The target is a DUF1292 domain-containing protein from Erysipelotrichales, or possibly one domain of it. Its site combines a strand, a helix and adjoining loops, with acidic side chains around a hydrophobic patch. The binder is a nanobody, and both chains are numbered sequentially rather than by an antibody scheme. All structures and binding changes described here are computational predictions, not observations.

Target sequence: MKKLQSITMDGEEFLVIGIFTVEEKDYIALVKDKNIYLYQYQGHKDGTFEAFDIEDDDEFAAVVQEFEYIESNQLWDE

Starting nanobody: DVQLQESGGGLVQAGGSLRLSCAASGSTSNFRIRGWWRQAPGKEREFVARITRSGVTELADSVKGRFTISIDSAENTLALQMNRLKPEDTAVYYCFAWSKGQYWGQGTQVTVSS

Modelled complex:
Amino acid sequence: MKKLQSITMDGEEFLVIGIFTVEEKDYIALVKDKNIYLYQYQGHKDGTFEAFDIEDDDEFAAVVQEFEYIESNQLWDE
Amino acid sequence: DVQLQESGGGLVQAGGSLRLSCAASGSTSNFRIRGWWRQAPGKEREFVARITRSGVTELADSVKGRFTISIDSAENTLALQMNRLKPEDTAVYYCFAWSKGQYWGQGTQVTVSS
Repeated sequence: MKKLQSITMDGEEFLVIGIFTVEEKDYIALVKDKNIYLYQYQGHKDGTFEAFDIEDDDEFAAVVQEFEYIESNQLWDE
Repeated sequence: DVQLQESGGGLVQAGGSLRLSCAASGSTSNFRIRGWWRQAPGKEREFVARITRSGVTELADSVKGRFTISIDSAENTLALQMNRLKPEDTAVYYCFAWSKGQYWGQGTQVTVSS
């Protein structure tokens, strides 16, 4: 297993599983204490990024479906 | 920290029925998606069913027409009604929930004998 990068959000440390695209938007999958979290992701040229809650439930369900597909088929690119 | 616990598993003859339940150790008001996965010995995990908090469901093709996923409003628990069980349904069944994060249960064994 490759080493995962860590990031800090709102004072909490997460490990990055990966970044993926659903319907032309990017999302980031994070893990903390064995729990997986999904956020909308916007990266910037200076290496910073923004993460947003996925507020629409239909959007969230589609993102979950793609995350589960990637996990089940071991399709993470890094 | 939310913890999920499955119940209702057991041994049943082919053609029989079981009802699985999943309870949460905390508030469920933020759960956006709840559902079930299963894993048979020597196989990868398999999606079974999910339900959104608005009531939209999806089931795997292998269980459509036989399984029903629901939220029991009286007990605020996730349920999986499994009818016309086949030996191929034998697996450990895991409940899961999504809010901002994903939570999994410990699993409950379902064994379907021929």

At the outset, the binder's CDR1 meets the target from Ile54 to Val64, CDR2 reaches Asp57 and Gln65, and framework Trp37 rests against target Glu68. CDR3 spans the target's helix and its Asn35–Leu38 strand. Each mutant is made from, and compared with, the baseline, meaning the best design so far.

Phe96Lys replaces a CDR3 ring that only grazes target Glu68. Predicted affinity improves, and the mutant becomes the baseline. Lys96 forms a salt bridge with Glu68, while binder Trp98 gains a hydrogen bond to the same carboxylate and binder Gln102 settles against target Ile36. Giving the acid a charged partner probably explains the gain.

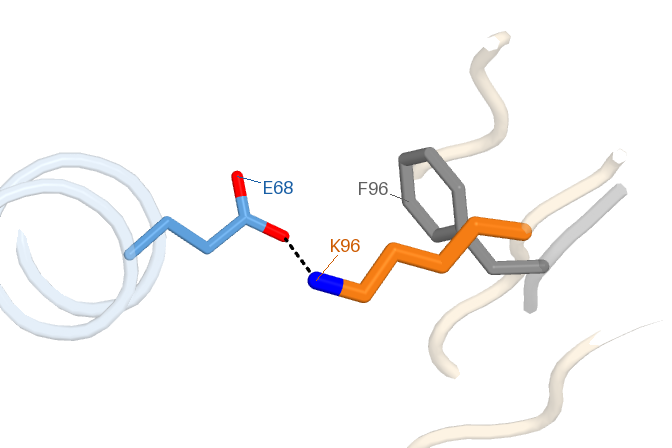
Phe96Lys beside target Glu68, with the old side chain gray, the new one orange and the target blue. Throughout, dashed lines are the polar contacts of just the one model drawn; the text counts only contacts that most of the models share.

Gly101Ala adds a methyl group where CDR3 lightly brushes target Ile36 and Tyr37. The change strengthens the modelled interaction and is kept. Ala101 lies against Tyr37, suggesting that the methyl fills a small space beside the ring; it may also stiffen the loop.

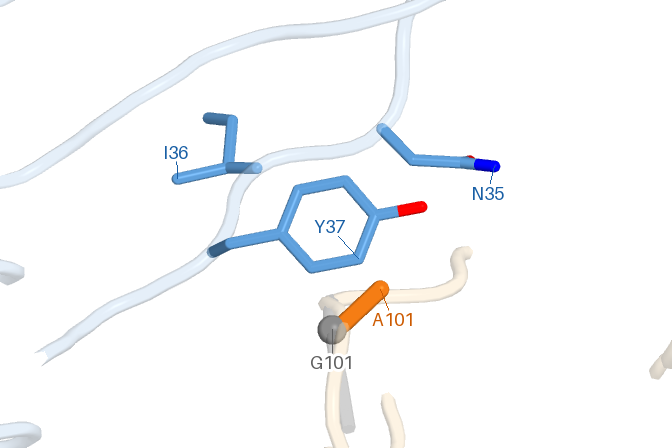
Gly101Ala with target Asn35, Ile36 and Tyr37.

Arg50Leu replaces a CDR2 arginine that lies along target Gln65 and pairs with Glu68. This mutant shows reduced predicted binding and is set aside. Leucine contacts target Ala61 and Gln65, but the salt bridge disappears, as does binder Trp98's hydrogen bond. New framework packing apparently cannot repay the loss of positive charge near an acidic surface.

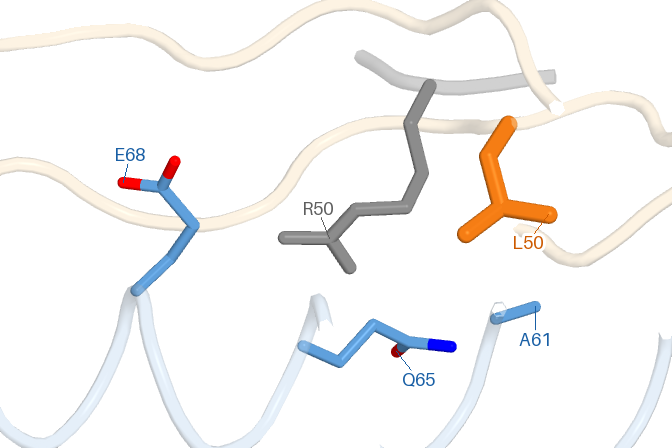
Arg50Leu with target Ala61, Gln65 and Glu68.

Arg32Glu/Arg53Leu/Gln102Ile alters every CDR. Binder Arg32 hydrogen-bonds to the backbone of target Ile54 and Glu55 and leans on Phe60, both arginines pair with target Asp57, and Gln102 bonds backbone to backbone with target Ile36. The combination is a large downgrade to predicted binding and is dropped. No reliable pose emerges. Repulsion between Glu32 and the target's acids is plausible, but the changes cannot be judged separately.

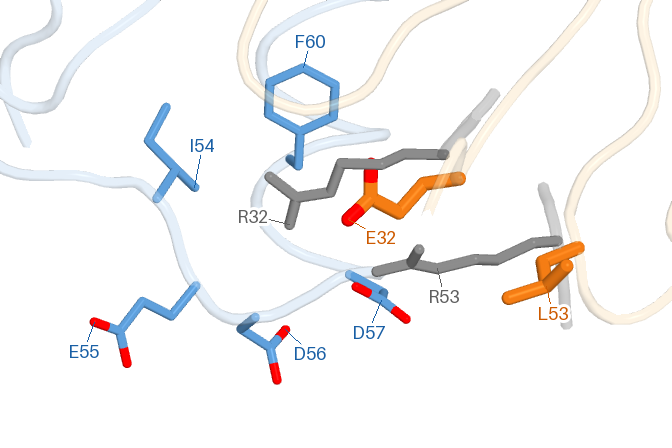
Arg32Glu and Arg53Leu with target Ile54 to Asp57 and Phe60.

Lys96Tyr exchanges the lysine that pairs with target Glu68 for a phenol. Following this change, the nanobody is expected to bind more weakly, so lysine stays. Tyrosine hydrogen-bonds to Glu68 and lies against it, but on this baseline those contacts seem to be worth less than the charge.

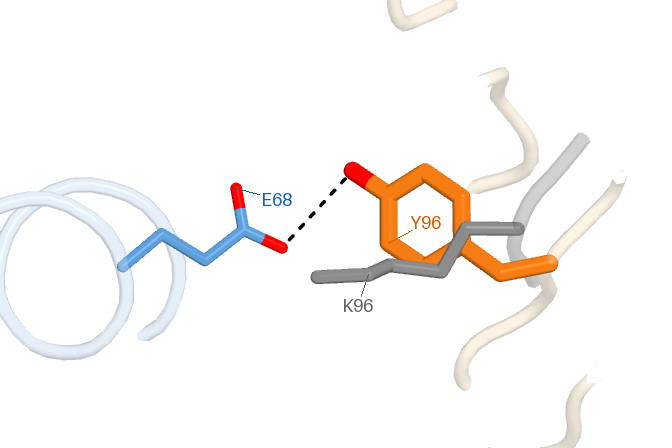
Lys96Tyr beside target Glu68.

Arg32Asn/Arg53Ile/Lys100Asp alters both arginines that engage target Asp57, along with the CDR3 lysine paired with target Asp53. The computed grip loosens greatly, and the baseline stands. The mutant cannot be placed on the target with confidence. Stripping positive charges and adding an acid probably spoils the electrostatic match, though each change's share is unknown.

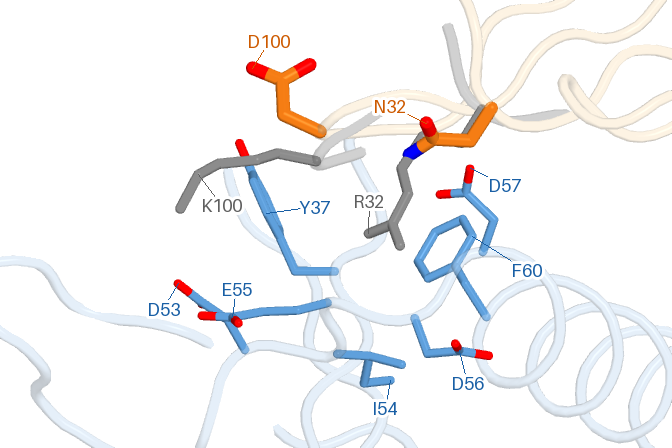
Arg32Asn and Lys100Asp with target Tyr37, Asp53 to Asp57 and Phe60.

Arg53Trp, made alone, replaces the CDR2 salt-bridge partner of target Asp57. Predicted affinity falls far below the baseline, and arginine is retained. Tryptophan still touches Asp57 and donates a hydrogen bond to it, which suggests that this aspartate needs a countercharge more than it needs contact.

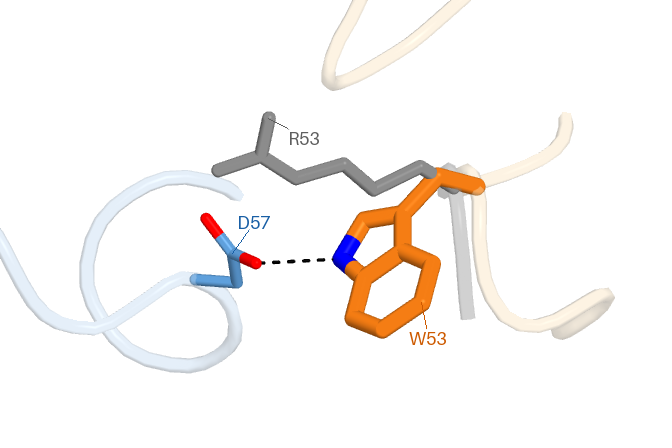
Arg53Trp beside target Asp57.

Trp98Arg replaces the CDR3 indole that nestles among target Ile36, Leu38, Phe60, Val64 and Phe67 and hydrogen-bonds to Glu68. It severely weakens the modelled interaction and is discarded. With no trustworthy pose, the new contacts are unknown, but a flexible, charged side chain is probably a poor filling for this hydrophobic patch, however acidic its surroundings.

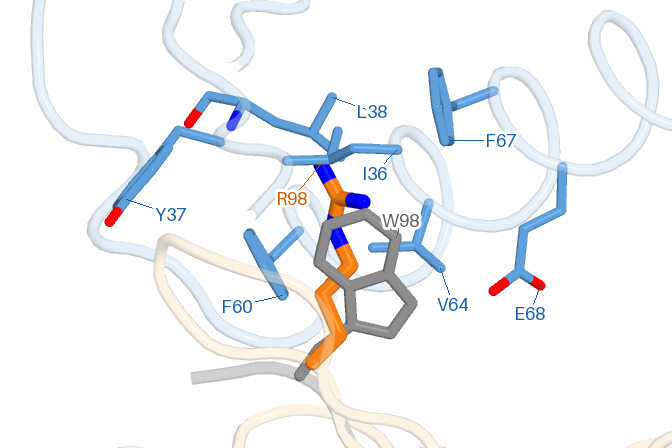
Trp98Arg, laid onto the earlier design's pose, with target Ile36 to Leu38, Phe60, Val64, Phe67 and Glu68.

Arg32Tyr puts a ring where arginine ties together the target's loop backbone, Asp57 and Phe60. The mutant shows sharply reduced predicted binding and is not kept. Tyrosine rests on Asp57 and Phe60 without the hydrogen bonds or salt bridge, and binder Ile33 loses touch with Phe60. Packing alone appears insufficient here.

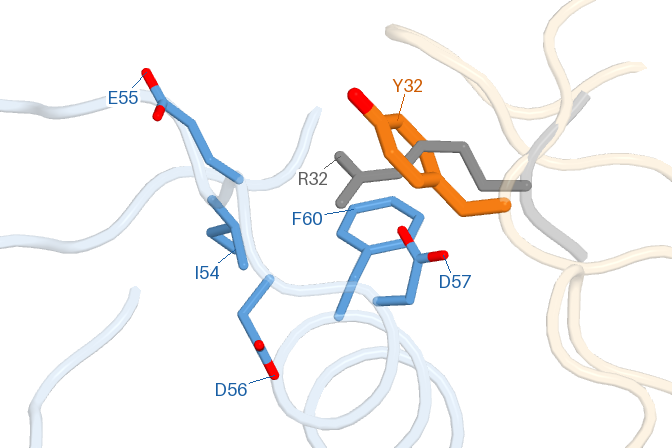
Arg32Tyr with target Ile54 to Asp57 and Phe60.

Arg32Lys offers the same target loop, Asp57 and Phe60 an amine in place of a guanidinium. This amounts to a major downgrade in computed binding, and arginine remains. Lysine keeps the Phe60 contact and the bond to target Ile54 but misses Glu55 and Asp57. Beyond charge, the site probably needs arginine's broad array of hydrogen-bond donors.

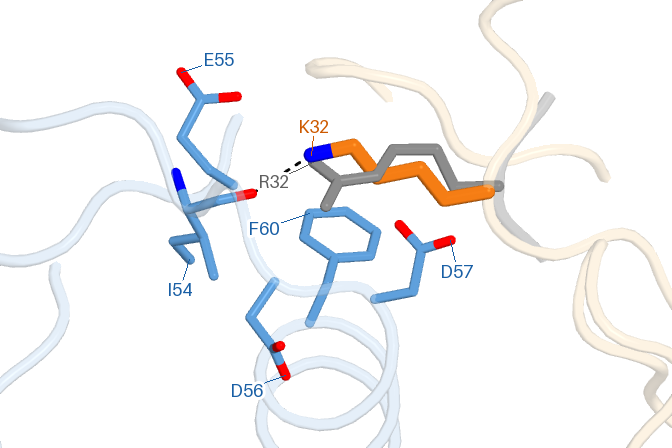
Arg32Lys with target Ile54 to Asp57 and Phe60.

Arg50Lys/Ser99Ala/Gln102Arg changes the arginine at target Gln65 and Glu68, a CDR3 serine that skims target Phe60, and the glutamine on target Ile36. With these changes the nanobody is predicted to bind more strongly, and all three enter the baseline. Arg102 preserves the backbone bond and packing with Ile36 and adds a salt bridge to target Glu71, whereas Lys50 and Ala99 make only marginal contact. The new bridge is an attractive explanation, but no mutant isolates it.

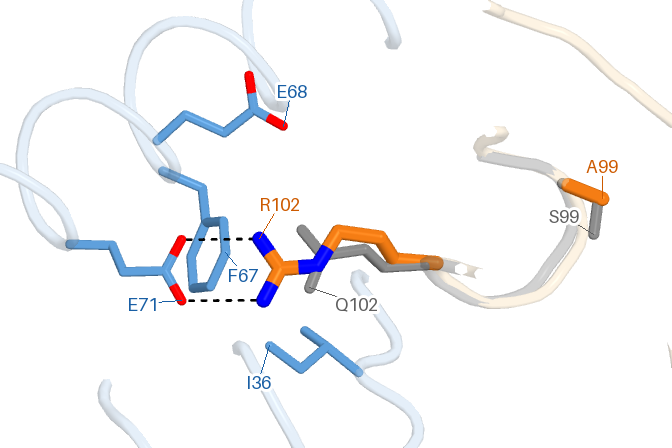
Gln102Arg and Ser99Ala with target Ile36, Phe67, Glu68 and Glu71.

The new baseline is altered by Arg32Lys, at an arginine whose backbone bonds now reach target Asp56 as well as Ile54 and Glu55. Its modelled grip loosens, and the change is rejected. Lysine again holds only Ile54 and Phe60, forfeiting the Asp57 bridge, which supports the idea that guanidinium geometry matters.

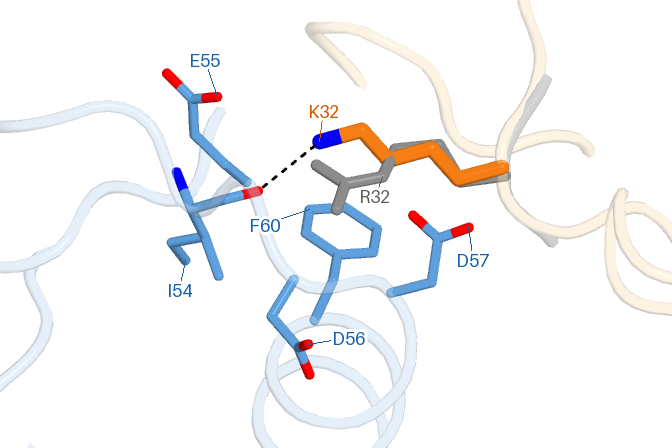
Arg32Lys on the updated baseline, with target Ile54 to Asp57 and Phe60.

Lys96Tyr is also made on this baseline, where the lysine still pairs with target Glu68. Predicted affinity improves, and tyrosine is carried forward. It hydrogen-bonds to and lies against Glu68 as before, but now binder Trp37 regains contact with Glu68, and binder Glu44 and Lys50 form hydrogen bonds to target Gln74 and Gln65, respectively. The local contacts do not explain the reversal. Perhaps the charge added by Arg102 makes Lys96 dispensable.

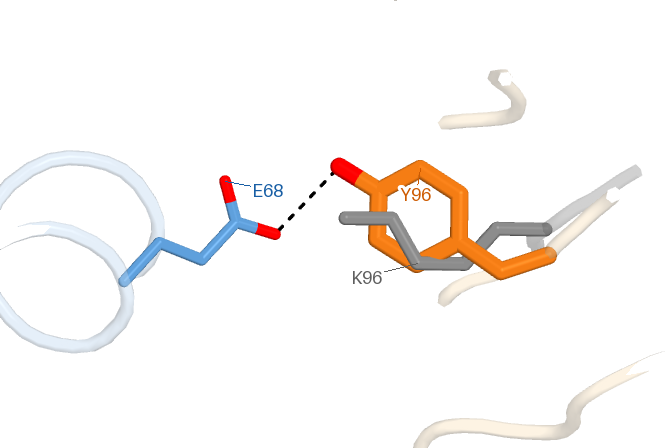
Lys96Tyr on the updated baseline, beside target Glu68.

Lys100Phe replaces a CDR3 lysine that by now lies against target Tyr37. The change weakens the predicted interaction, so lysine stays. Phenylalanine makes only glancing contact with target Ile36 and Tyr37, and binder Arg102 loses its packing against Ile36. The rigid ring may be unable to follow the surface as lysine does, and the lost charge may also count.

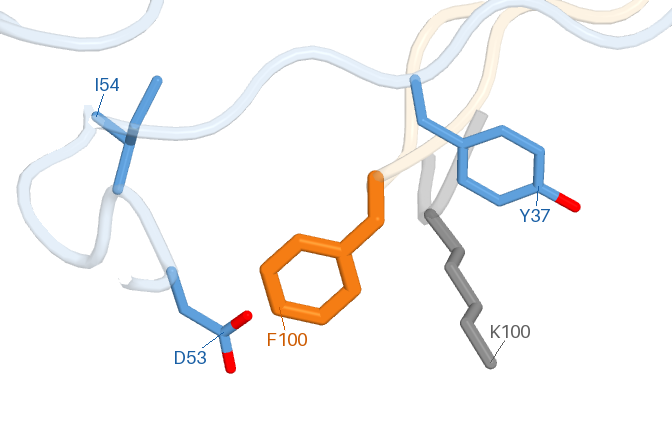
Lys100Phe with target Tyr37, Asp53 and Ile54.

Tyr96Gln removes the ring that both contacts and hydrogen-bonds to target Glu68. The change is roughly neutral for computed binding, and the baseline keeps tyrosine. Glutamine preserves the hydrogen bond and binder Trp98 gains packing against Glu68, while binder Glu44 and Lys50 lose polar contacts. A hydrogen-bond donor at position 96 seems to suffice in this setting.

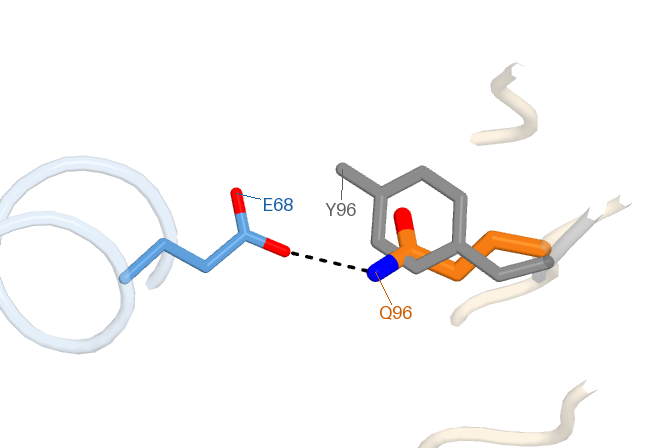
Tyr96Gln beside target Glu68.

Arg32Lys/Ile33Leu/Tyr96Trp changes the arginine on the target's acidic loop, the CDR1 isoleucine on target Phe60, Ala61 and Val64, and the tyrosine at target Glu68. The mutant shows greatly reduced predicted binding and is set aside. Lys32 retains only Ile54 and Phe60, Leu33 loses Phe60, and Trp96 finds no stable contact. Arg32Lys is unfavorable alone and probably contributes, but the other changes' shares are unresolved.

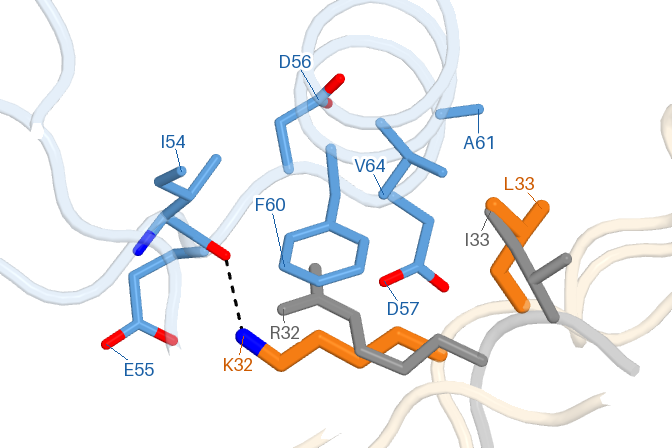
Arg32Lys and Ile33Leu with target Ile54 to Asp57, Phe60, Ala61 and Val64.

The best design overall carries Arg50Lys/Phe96Tyr/Ser99Ala/Gly101Ala/Gln102Arg. It is predicted to bind far better than the starting nanobody, and its interface is modelled with confidence.

Final sequence: DVQLQESGGGLVQAGGSLRLSCAASGSTSNFRIRGWWRQAPGKEREFVAKITRSGVTELADSVKGRFTISIDSAENTLALQMNRLKPEDTAVYYCYAWAKARYWGQGTQVTVSS

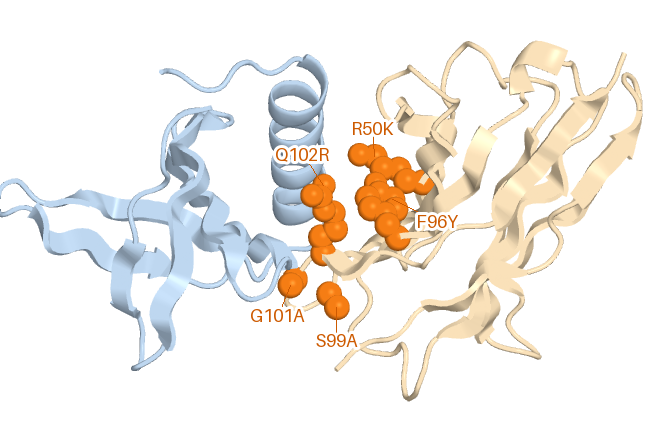
The final complex, with the target pale blue, the binder pale orange and side chains that differ from the start as orange spheres.

For this target, the predictions favor a hydrophobic center flanked by positive charges and hydrogen-bond donors. Binder Trp98 covers the patch between the target's strand and helix, with Ile33 sharing target Phe60 and Val64. Binder positions 32 and 53 do best as arginines facing target Asp57, with Arg32 also holding the loop backbone.

Opposite target Glu68, position 96 favors a polar partner: lysine in the earlier setting, tyrosine or glutamine in the later one. The favored design also has positive side chains at 50 and 102 for target Glu68 and Glu71, and Lys100 and a small Ala101 against target Tyr37. The predictions argue against burying a charge at 98, trading the positive residues at 32, 50, 53 or 100 for hydrophobic ones, and treating lysine as a substitute for Arg32.